Student: What is the target, and where does the nanobody sit on it?

Tutor: It is a YopX domain-containing protein from an unclassified Caudoviricetes phage. The site lies mostly on beta strands, with some loop and helix residues. All structures and outcomes here are computed predictions, with nothing measured.

Student: The target sequence is: MIFKDINNQEIKDGDIVKITDCKWNDYDVYEIKYRNDDFWVMAHGEIVDLLLNFSNKNRYDIEVLND

The starting nanobody, numbered sequentially rather than by an antibody scheme, is: QVQLVESGGGLVQAGGSLRLSCVVSGSFDRFRVMGWYRQAPGKQRELVAAIASQGATQYVDSVKGRFTISKDNAKKTVYLQMNSLKPEDTADYFCNLVYVSGGLRSVWGQGTQVTVSS

Folding the sequences together gives this model.
């Protein structure tokens, strides 16, 4: 499965992403890890969730952060 | 309110097997990820394996093919089956739960020691 950010950029292993919850208008920053055929999000050394759980584009904006 | 209790650690010879259990107690809306992490003396805590509520799993490369994470939702328990153990697997093993209860929360168990002798 291919995931794309708000700018239609493909999300890849090692990307740093900002995920905004548009319902609450807050955000967090995660590192993307592709492992065992799934994308995972992690923060501060913890595996937090699957990227798939942020795929609702009516609720979540995902932005790949370019350096 | 949410607590994790690990069990199953101990002393085992290289090449042996152990099964760790982590029992979740308390109330929460839903979990996101359960994981096993380990910390050897003088080292940082590292991921060993994780399992998502949907069943997806991941492993650190050094344990792939040797360790298996699994869950039993009815018993609110996550397991780590550890086969072909090596002395470098010696560490304190911690269970971690990421869950939703009003917001996203995280909790750690107290740890269970695994010692692999050569």
């Amino acid at each position: 499965m291919i995931f794309k950010d708000i700018n239609n950029q493909e999300i890849k292993d090692g990307d740093i992403v900002k995920i905004t919850d548009c319902k609450w208008n807050d955000y967090d920053v995660y590192e993307i890890k592709y492992r065992n055929d799934d994308f995972w999000v992690m923060a501060h050394g913890e595996i937090v969730d699957l990227l798939l759980n942020f795929s609702n584009k009516n609720r979540y904006d995902i932005e790949v952060l370019n350096d | 309110q949410v607590q994790l209790v690990e069990s199953g650690g101990g002393l085992v010879q290289a090449g042996g097997s152990l099964r760790l259990s982590c029992v979740v107690s308390g109330s929460f809306d839903r979990f996101r990820v359960m994981g096993w992490y380990r910390q050897a003396p003088g080292k940082q805590r590292e991921l060993v394996a994780a399992i998502a509520s949907q069943g997806a799993t991941q492993y650190v490369d050094s344990v792939k093919g040797r360790f298996t994470i699994s869950k039993d939702n009815a018993k609110k328990t996550v397991y780590l089956q550890m086969n072909s153990l090596k002395p470098e697997d010696t560490a304190d093993y911690f269970c971690n739960l990421v869950y939703v209860s009003g917001g996203l929360r995280s909790v750690w168990g107290q740890g269970t020691q695994v010692t692999v002798s050569s």

Its R32, in CDR1, forms a salt bridge with target D49, and its T57, in CDR2, makes a backbone hydrogen bond to target N36. What do R32Y and T57Q do?

Tutor: Predicted affinity decreases sharply, and no reliable binding arrangement emerges. Tyrosine cannot replace arginine's positive charge, which may be the reason.

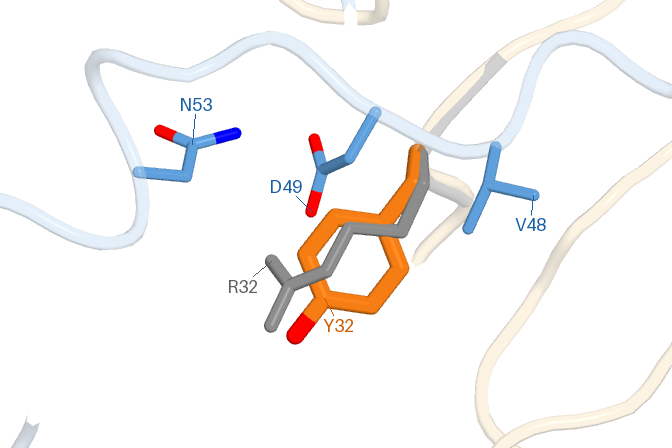
R32Y is overlaid on the earlier pose near target V48, D49 and N53, with the old side chain gray, the new orange and the target blue. These views use one predicted model apiece and draw its polar contacts as dashes; the text follows the consensus of the predictions, so the two can differ.

Student: In CDR2, A52 touches target W40 and L50, while Q58 lies against target R35, W40 and I47, hydrogen bonding to R35. What about A52Y with Q58W?

Tutor: That variant comes out far behind in the prediction, without a dependable pose. Two large rings probably crowd the surface around W40.

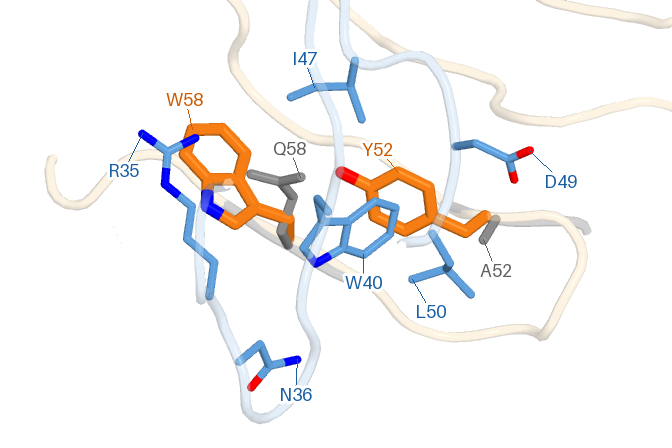
A52Y and Q58W are overlaid on the earlier pose beside target R35, W40, I47 and L50.

Student: V98, in CDR3, rests on target V48. Suppose V98K joins R32Y, at the D49 bridge?

Tutor: By the model, it is much less likely to bind, and its placement is uncertain. Besides removing the bridge, it puts a charge against a hydrophobic residue, which is probably costly.

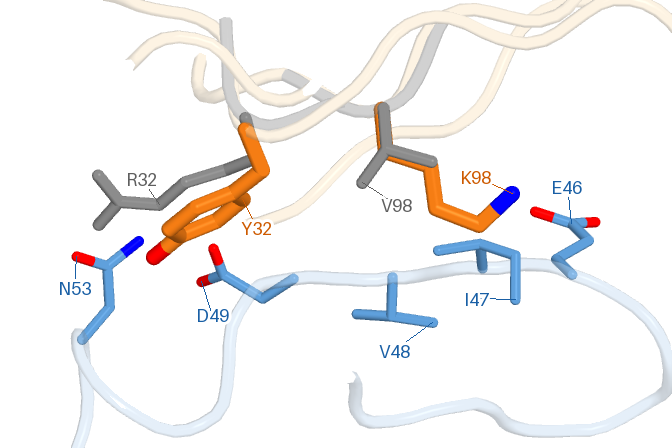
V98K and R32Y are overlaid on the earlier pose near target E46, V48 and D49.

Student: M34 in CDR1 and G55 in CDR2 make no steady target contact. How do M34A and G55D fare?

Tutor: The predicted effect is positive, so this variant replaces the start as the current lead. Neither new residue makes steady contact either, leaving the gain unexplained.

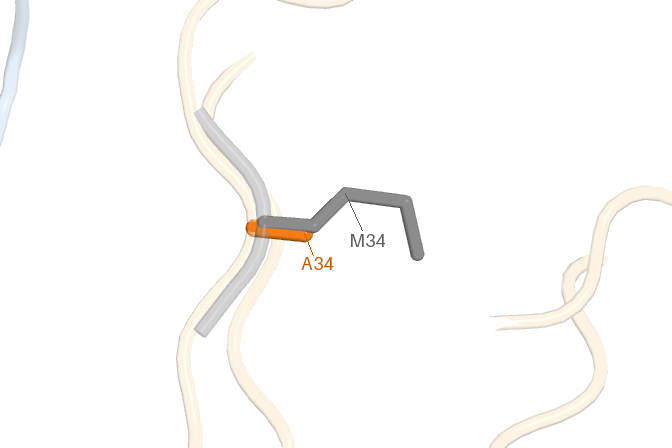
M34A is shown with no target residue close enough to draw.

Student: A50, in CDR2, touches target I47, and N96, in CDR3, grazes target E46. What follows from A50P and N96T?

Tutor: The modelled interface deteriorates relative to the current lead. P50 reaches target W40 as well as I47, but T96 has no steady contact, and binder Q58 loses I47. Proline may distort the local backbone.

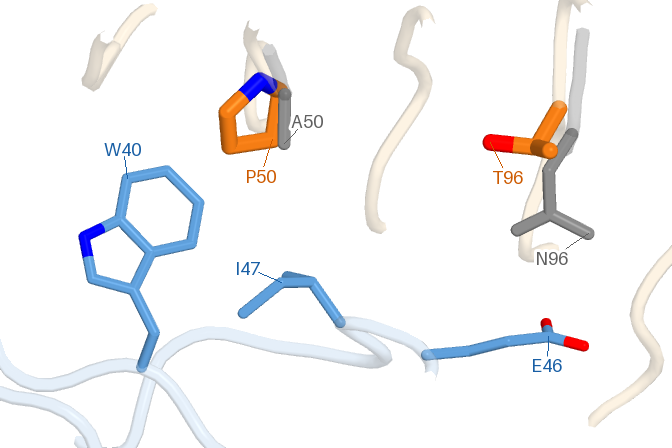
A50P and N96T appear with target W40, E46 and I47.

Student: And A50S with V98S, where the old residues meet target I47 and V48?

Tutor: There is a large decrease in predicted affinity, with no trustworthy pose. Polar hydroxyls are presumably poor partners for those two hydrophobic side chains.

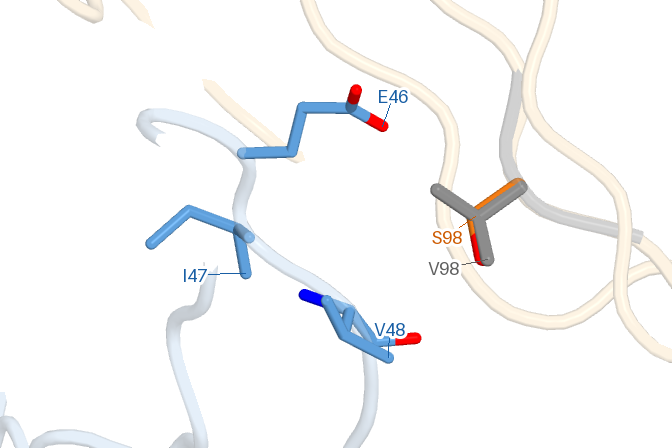
V98S is overlaid on the earlier pose by target E46, I47 and V48.

Student: S106, in CDR3, hydrogen bonds to target E46, and A52 sits against target W40 and L50. What do A52P and S106E give?

Tutor: A strongly negative predicted effect, and no convincing placement. Glutamate could repel E46, while proline could strain CDR2.

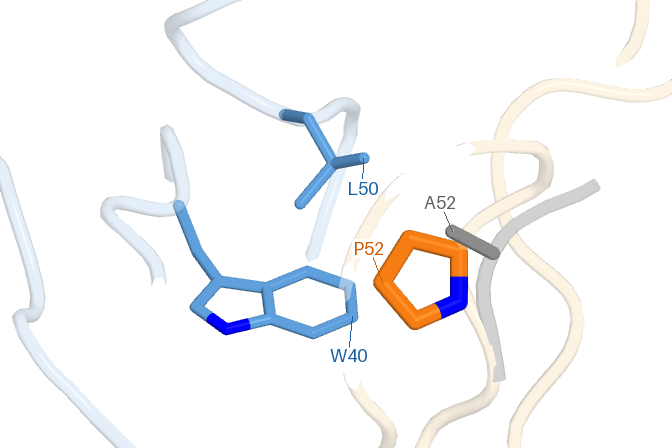
A52P is overlaid on the earlier pose next to target W40 and L50.

Student: V33, in CDR1, touches target I47, V48 and D49. What if V33Y comes with S106R, at the E46 hydrogen bond?

Tutor: It comes out behind in the prediction. Y33 keeps I47 and V48, while R106 touches E46 and bonds to the backbone of E46 and I47. The nanobody shifts, gaining contacts with target W24 and D21, but loses the R32 salt bridge and the hold of framework Y37 and L47 on target I47. The larger side chains may push it out of place.

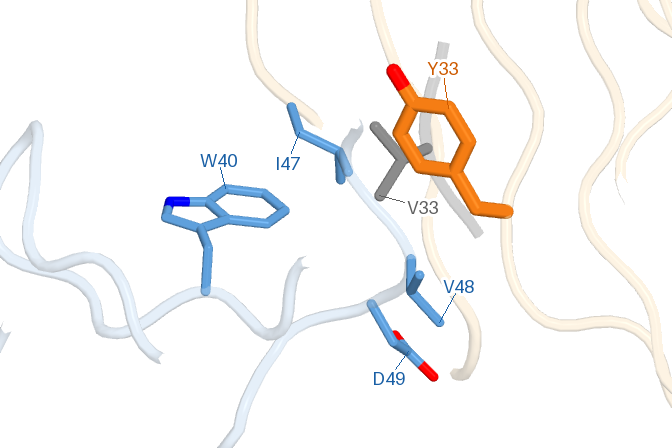
V33Y is shown with target W40, I47, V48 and D49.

Student: How about R32Y with V98L, at the contacts with target D49 and V48?

Tutor: Binding is much less likely by the model, which settles on no clear pose. Leucine keeps position 98 hydrophobic, so suspicion falls on R32Y, though leucine's extra bulk could also matter.

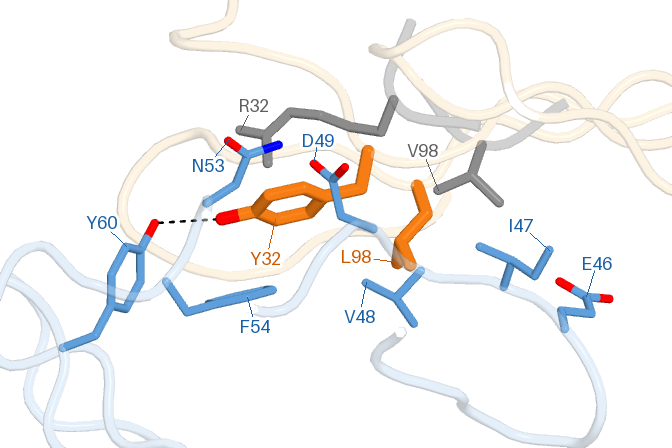
R32Y and V98L appear near target I47, V48, D49 and N53.

Student: L104, in CDR3, just brushes target V48, and S106 bonds to target E46. What happens with L104S and S106Y?

Tutor: Predicted affinity decreases steeply, and the pose is unreliable. Tyrosine may not fit where serine bonds, and L104S may remove some hydrophobic cover.

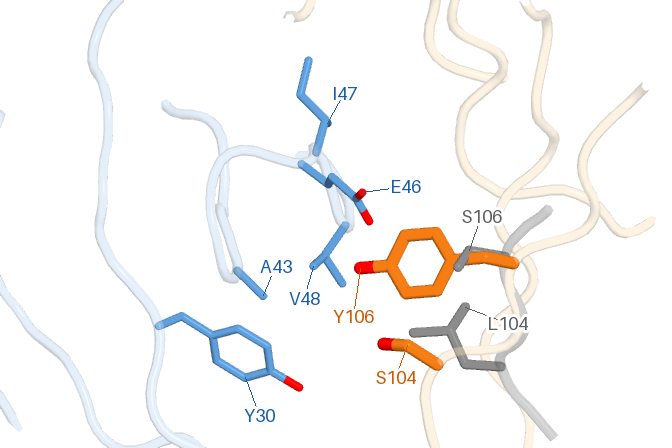
L104S and S106Y are drawn with target A43, E46, I47 and V48.

Student: Q58 lies against target R35, W40 and I47, while V100, in CDR3, has no steady contact. What of Q58M and V100T?

Tutor: The modelled interface improves, making this the current lead. M58 touches R35 and W40, though not I47, and T100 has no steady partner. A flexible, nonpolar chain plausibly suits the tryptophan ring and arginine's hydrocarbon stem, but either change could be responsible.

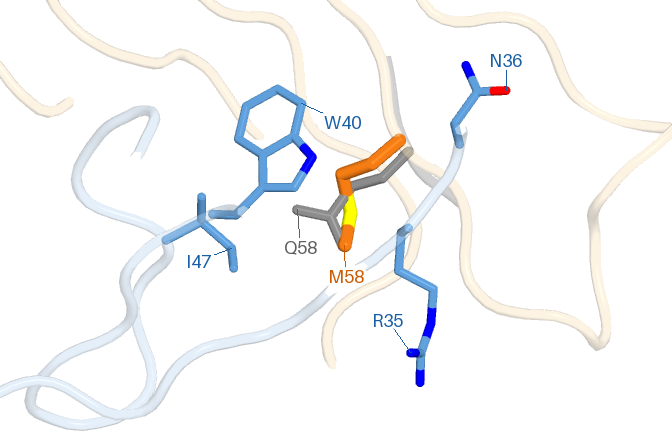
Q58M is shown among target R35, N36, W40 and I47.

Student: In CDR2, I51 skims target W40, and T57 has its backbone bond to target N36. How do I51G and T57L do?

Tutor: They come out far behind in the prediction. Both contacts persist, and binder N96 gains a hydrogen bond to target E46, but binder Q54 loses its bond to target N53. Replacing isoleucine with glycine may loosen the support for CDR2.

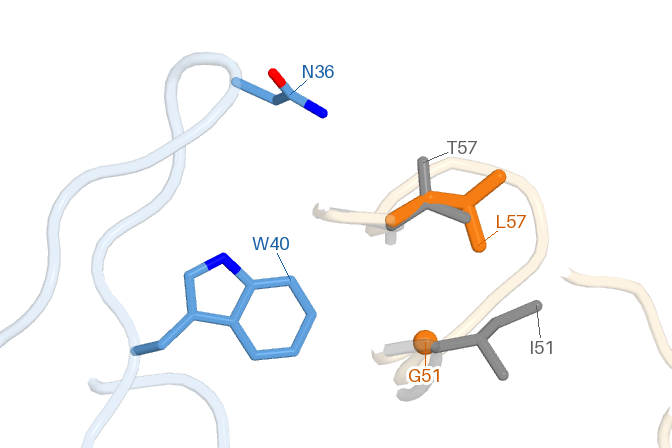
I51G and T57L appear beside target N36 and W40.

Student: Suppose A52P, at target W40 and L50, is paired with L104V, at the light contact with target V48?

Tutor: The modelled interface deteriorates badly. P52 keeps its partners, and V104 touches target A43 and makes a backbone bond to target D28. However, the nanobody moves, its Y37 losing target E46 and I47, and its V33 losing target D49. New contacts, including binder R30 with target W24 and D26, apparently cannot compensate.

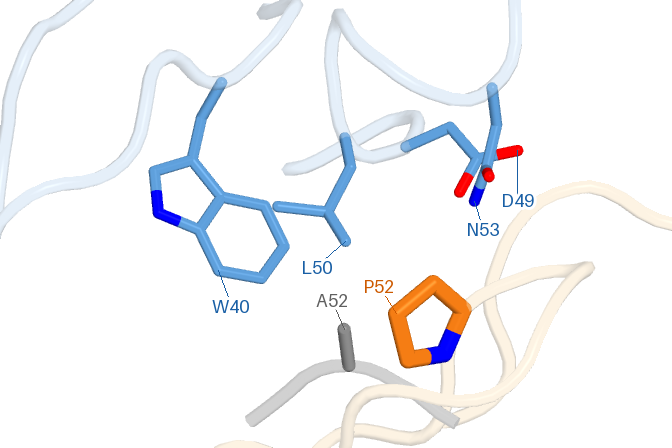
A52P is drawn with target W40, D49, L50 and N53.

Student: What about A52L at that same W40 and L50 patch, with R32Y at the D49 bridge?

Tutor: The predicted effect is strongly negative, with no credible pose. R32Y could account for it alone, though leucine may also overfill alanine's space.

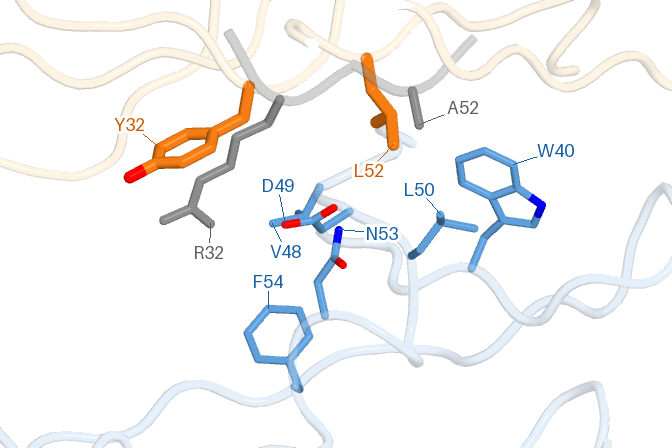
A52L and R32Y are shown near target W40, D49, L50 and N53.

Student: M58 touches target R35 and W40, and N96 grazes target E46. What do M58F and N96Y bring?

Tutor: A large decrease in predicted affinity. F58 adds target K33 and I47, and Y96 rests on E46 and hydrogen bonds to it, while binder S106 loses its own bond there. The rings may disturb the fit despite making extra contacts.

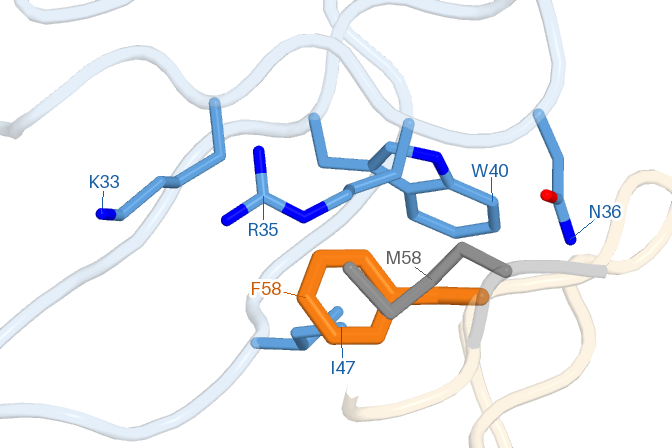
M58F appears with target K33, R35, W40 and I47.

Student: R30, in CDR1, has no steady contact, and Q54, in CDR2, hydrogen bonds to target N53. How do R30S and Q54E compare?

Tutor: This variant comes out ahead in the prediction and becomes the current lead. E54 keeps the N53 bond, and S30 has no steady partner. Elsewhere, binder L47 gains target M42, M58 gains target I47, and framework D61 forms a salt bridge with target R35. The nanobody may seat more snugly, though neither change can be credited alone.

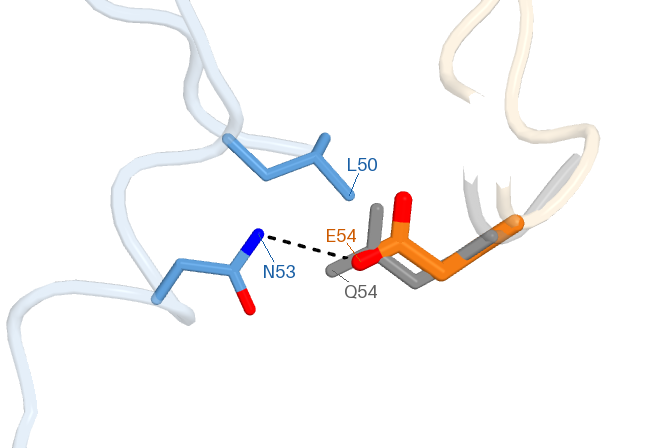
Q54E is shown beside target L50 and N53.

Student: And R32Q with E54D, at the bridge to target D49 and the bond to target N53?

Tutor: By the model, it is less likely to bind. Q32 still touches D49 but forms no salt bridge, and D54 loses N53, only brushing target L50. Glutamine lacks the charge, and aspartate probably lacks the reach.

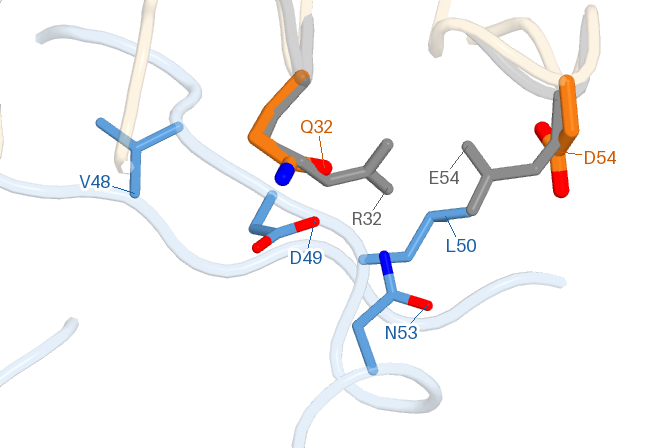
R32Q and E54D are drawn with target D49, L50 and N53.

Student: Which design is best overall?

Tutor: The one carrying R30S, M34A, Q54E, G55D, Q58M and V100T. It comes out far ahead of the start in the prediction, with a confidently modelled interface. Its sequence is: QVQLVESGGGLVQAGGSLRLSCVVSGSFDSFRVAGWYRQAPGKQRELVAAIASEDATMYVDSVKGRFTISKDNAKKTVYLQMNSLKPEDTADYFCNLVYTSGGLRSVWGQGTQVTVSS

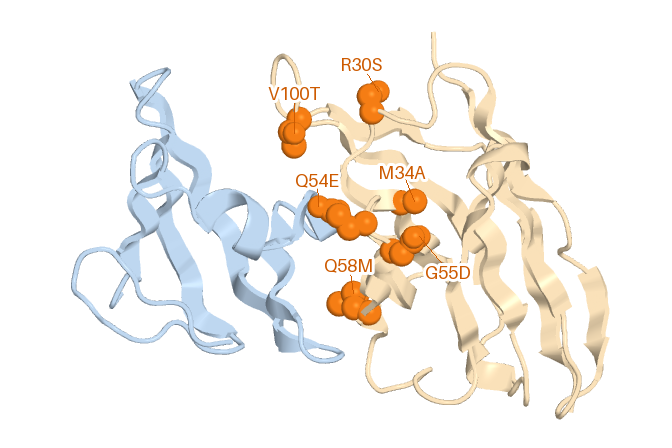
The whole final complex shows the target in pale blue, the binder in pale orange and the changed side chains as orange spheres.

Student: So what does this target want from a binder?

Tutor: The predictions favor nonpolar cover for target W40, I47, V48 and L50. On the binder, that means small alanines at 50, 52 and 56, valines at 33 and 98, leucines at 47 and 104, and flexible methionine at 58. Around that patch, they favor matched polar partners: positive R32 for target D49, negative D61 for R35, E54 long enough to reach N53, compact N96 and S106 for E46, T57 for N36, and Y37 for the I47 backbone.

Because the changes come in pairs, these preferences are inferences. The predictions argue against removing the charge at 32, putting polar residues at 98, placing proline at 50 or 52, and adding aromatic bulk at 33, 52, 58, 96 or 106, even when it brings new contacts.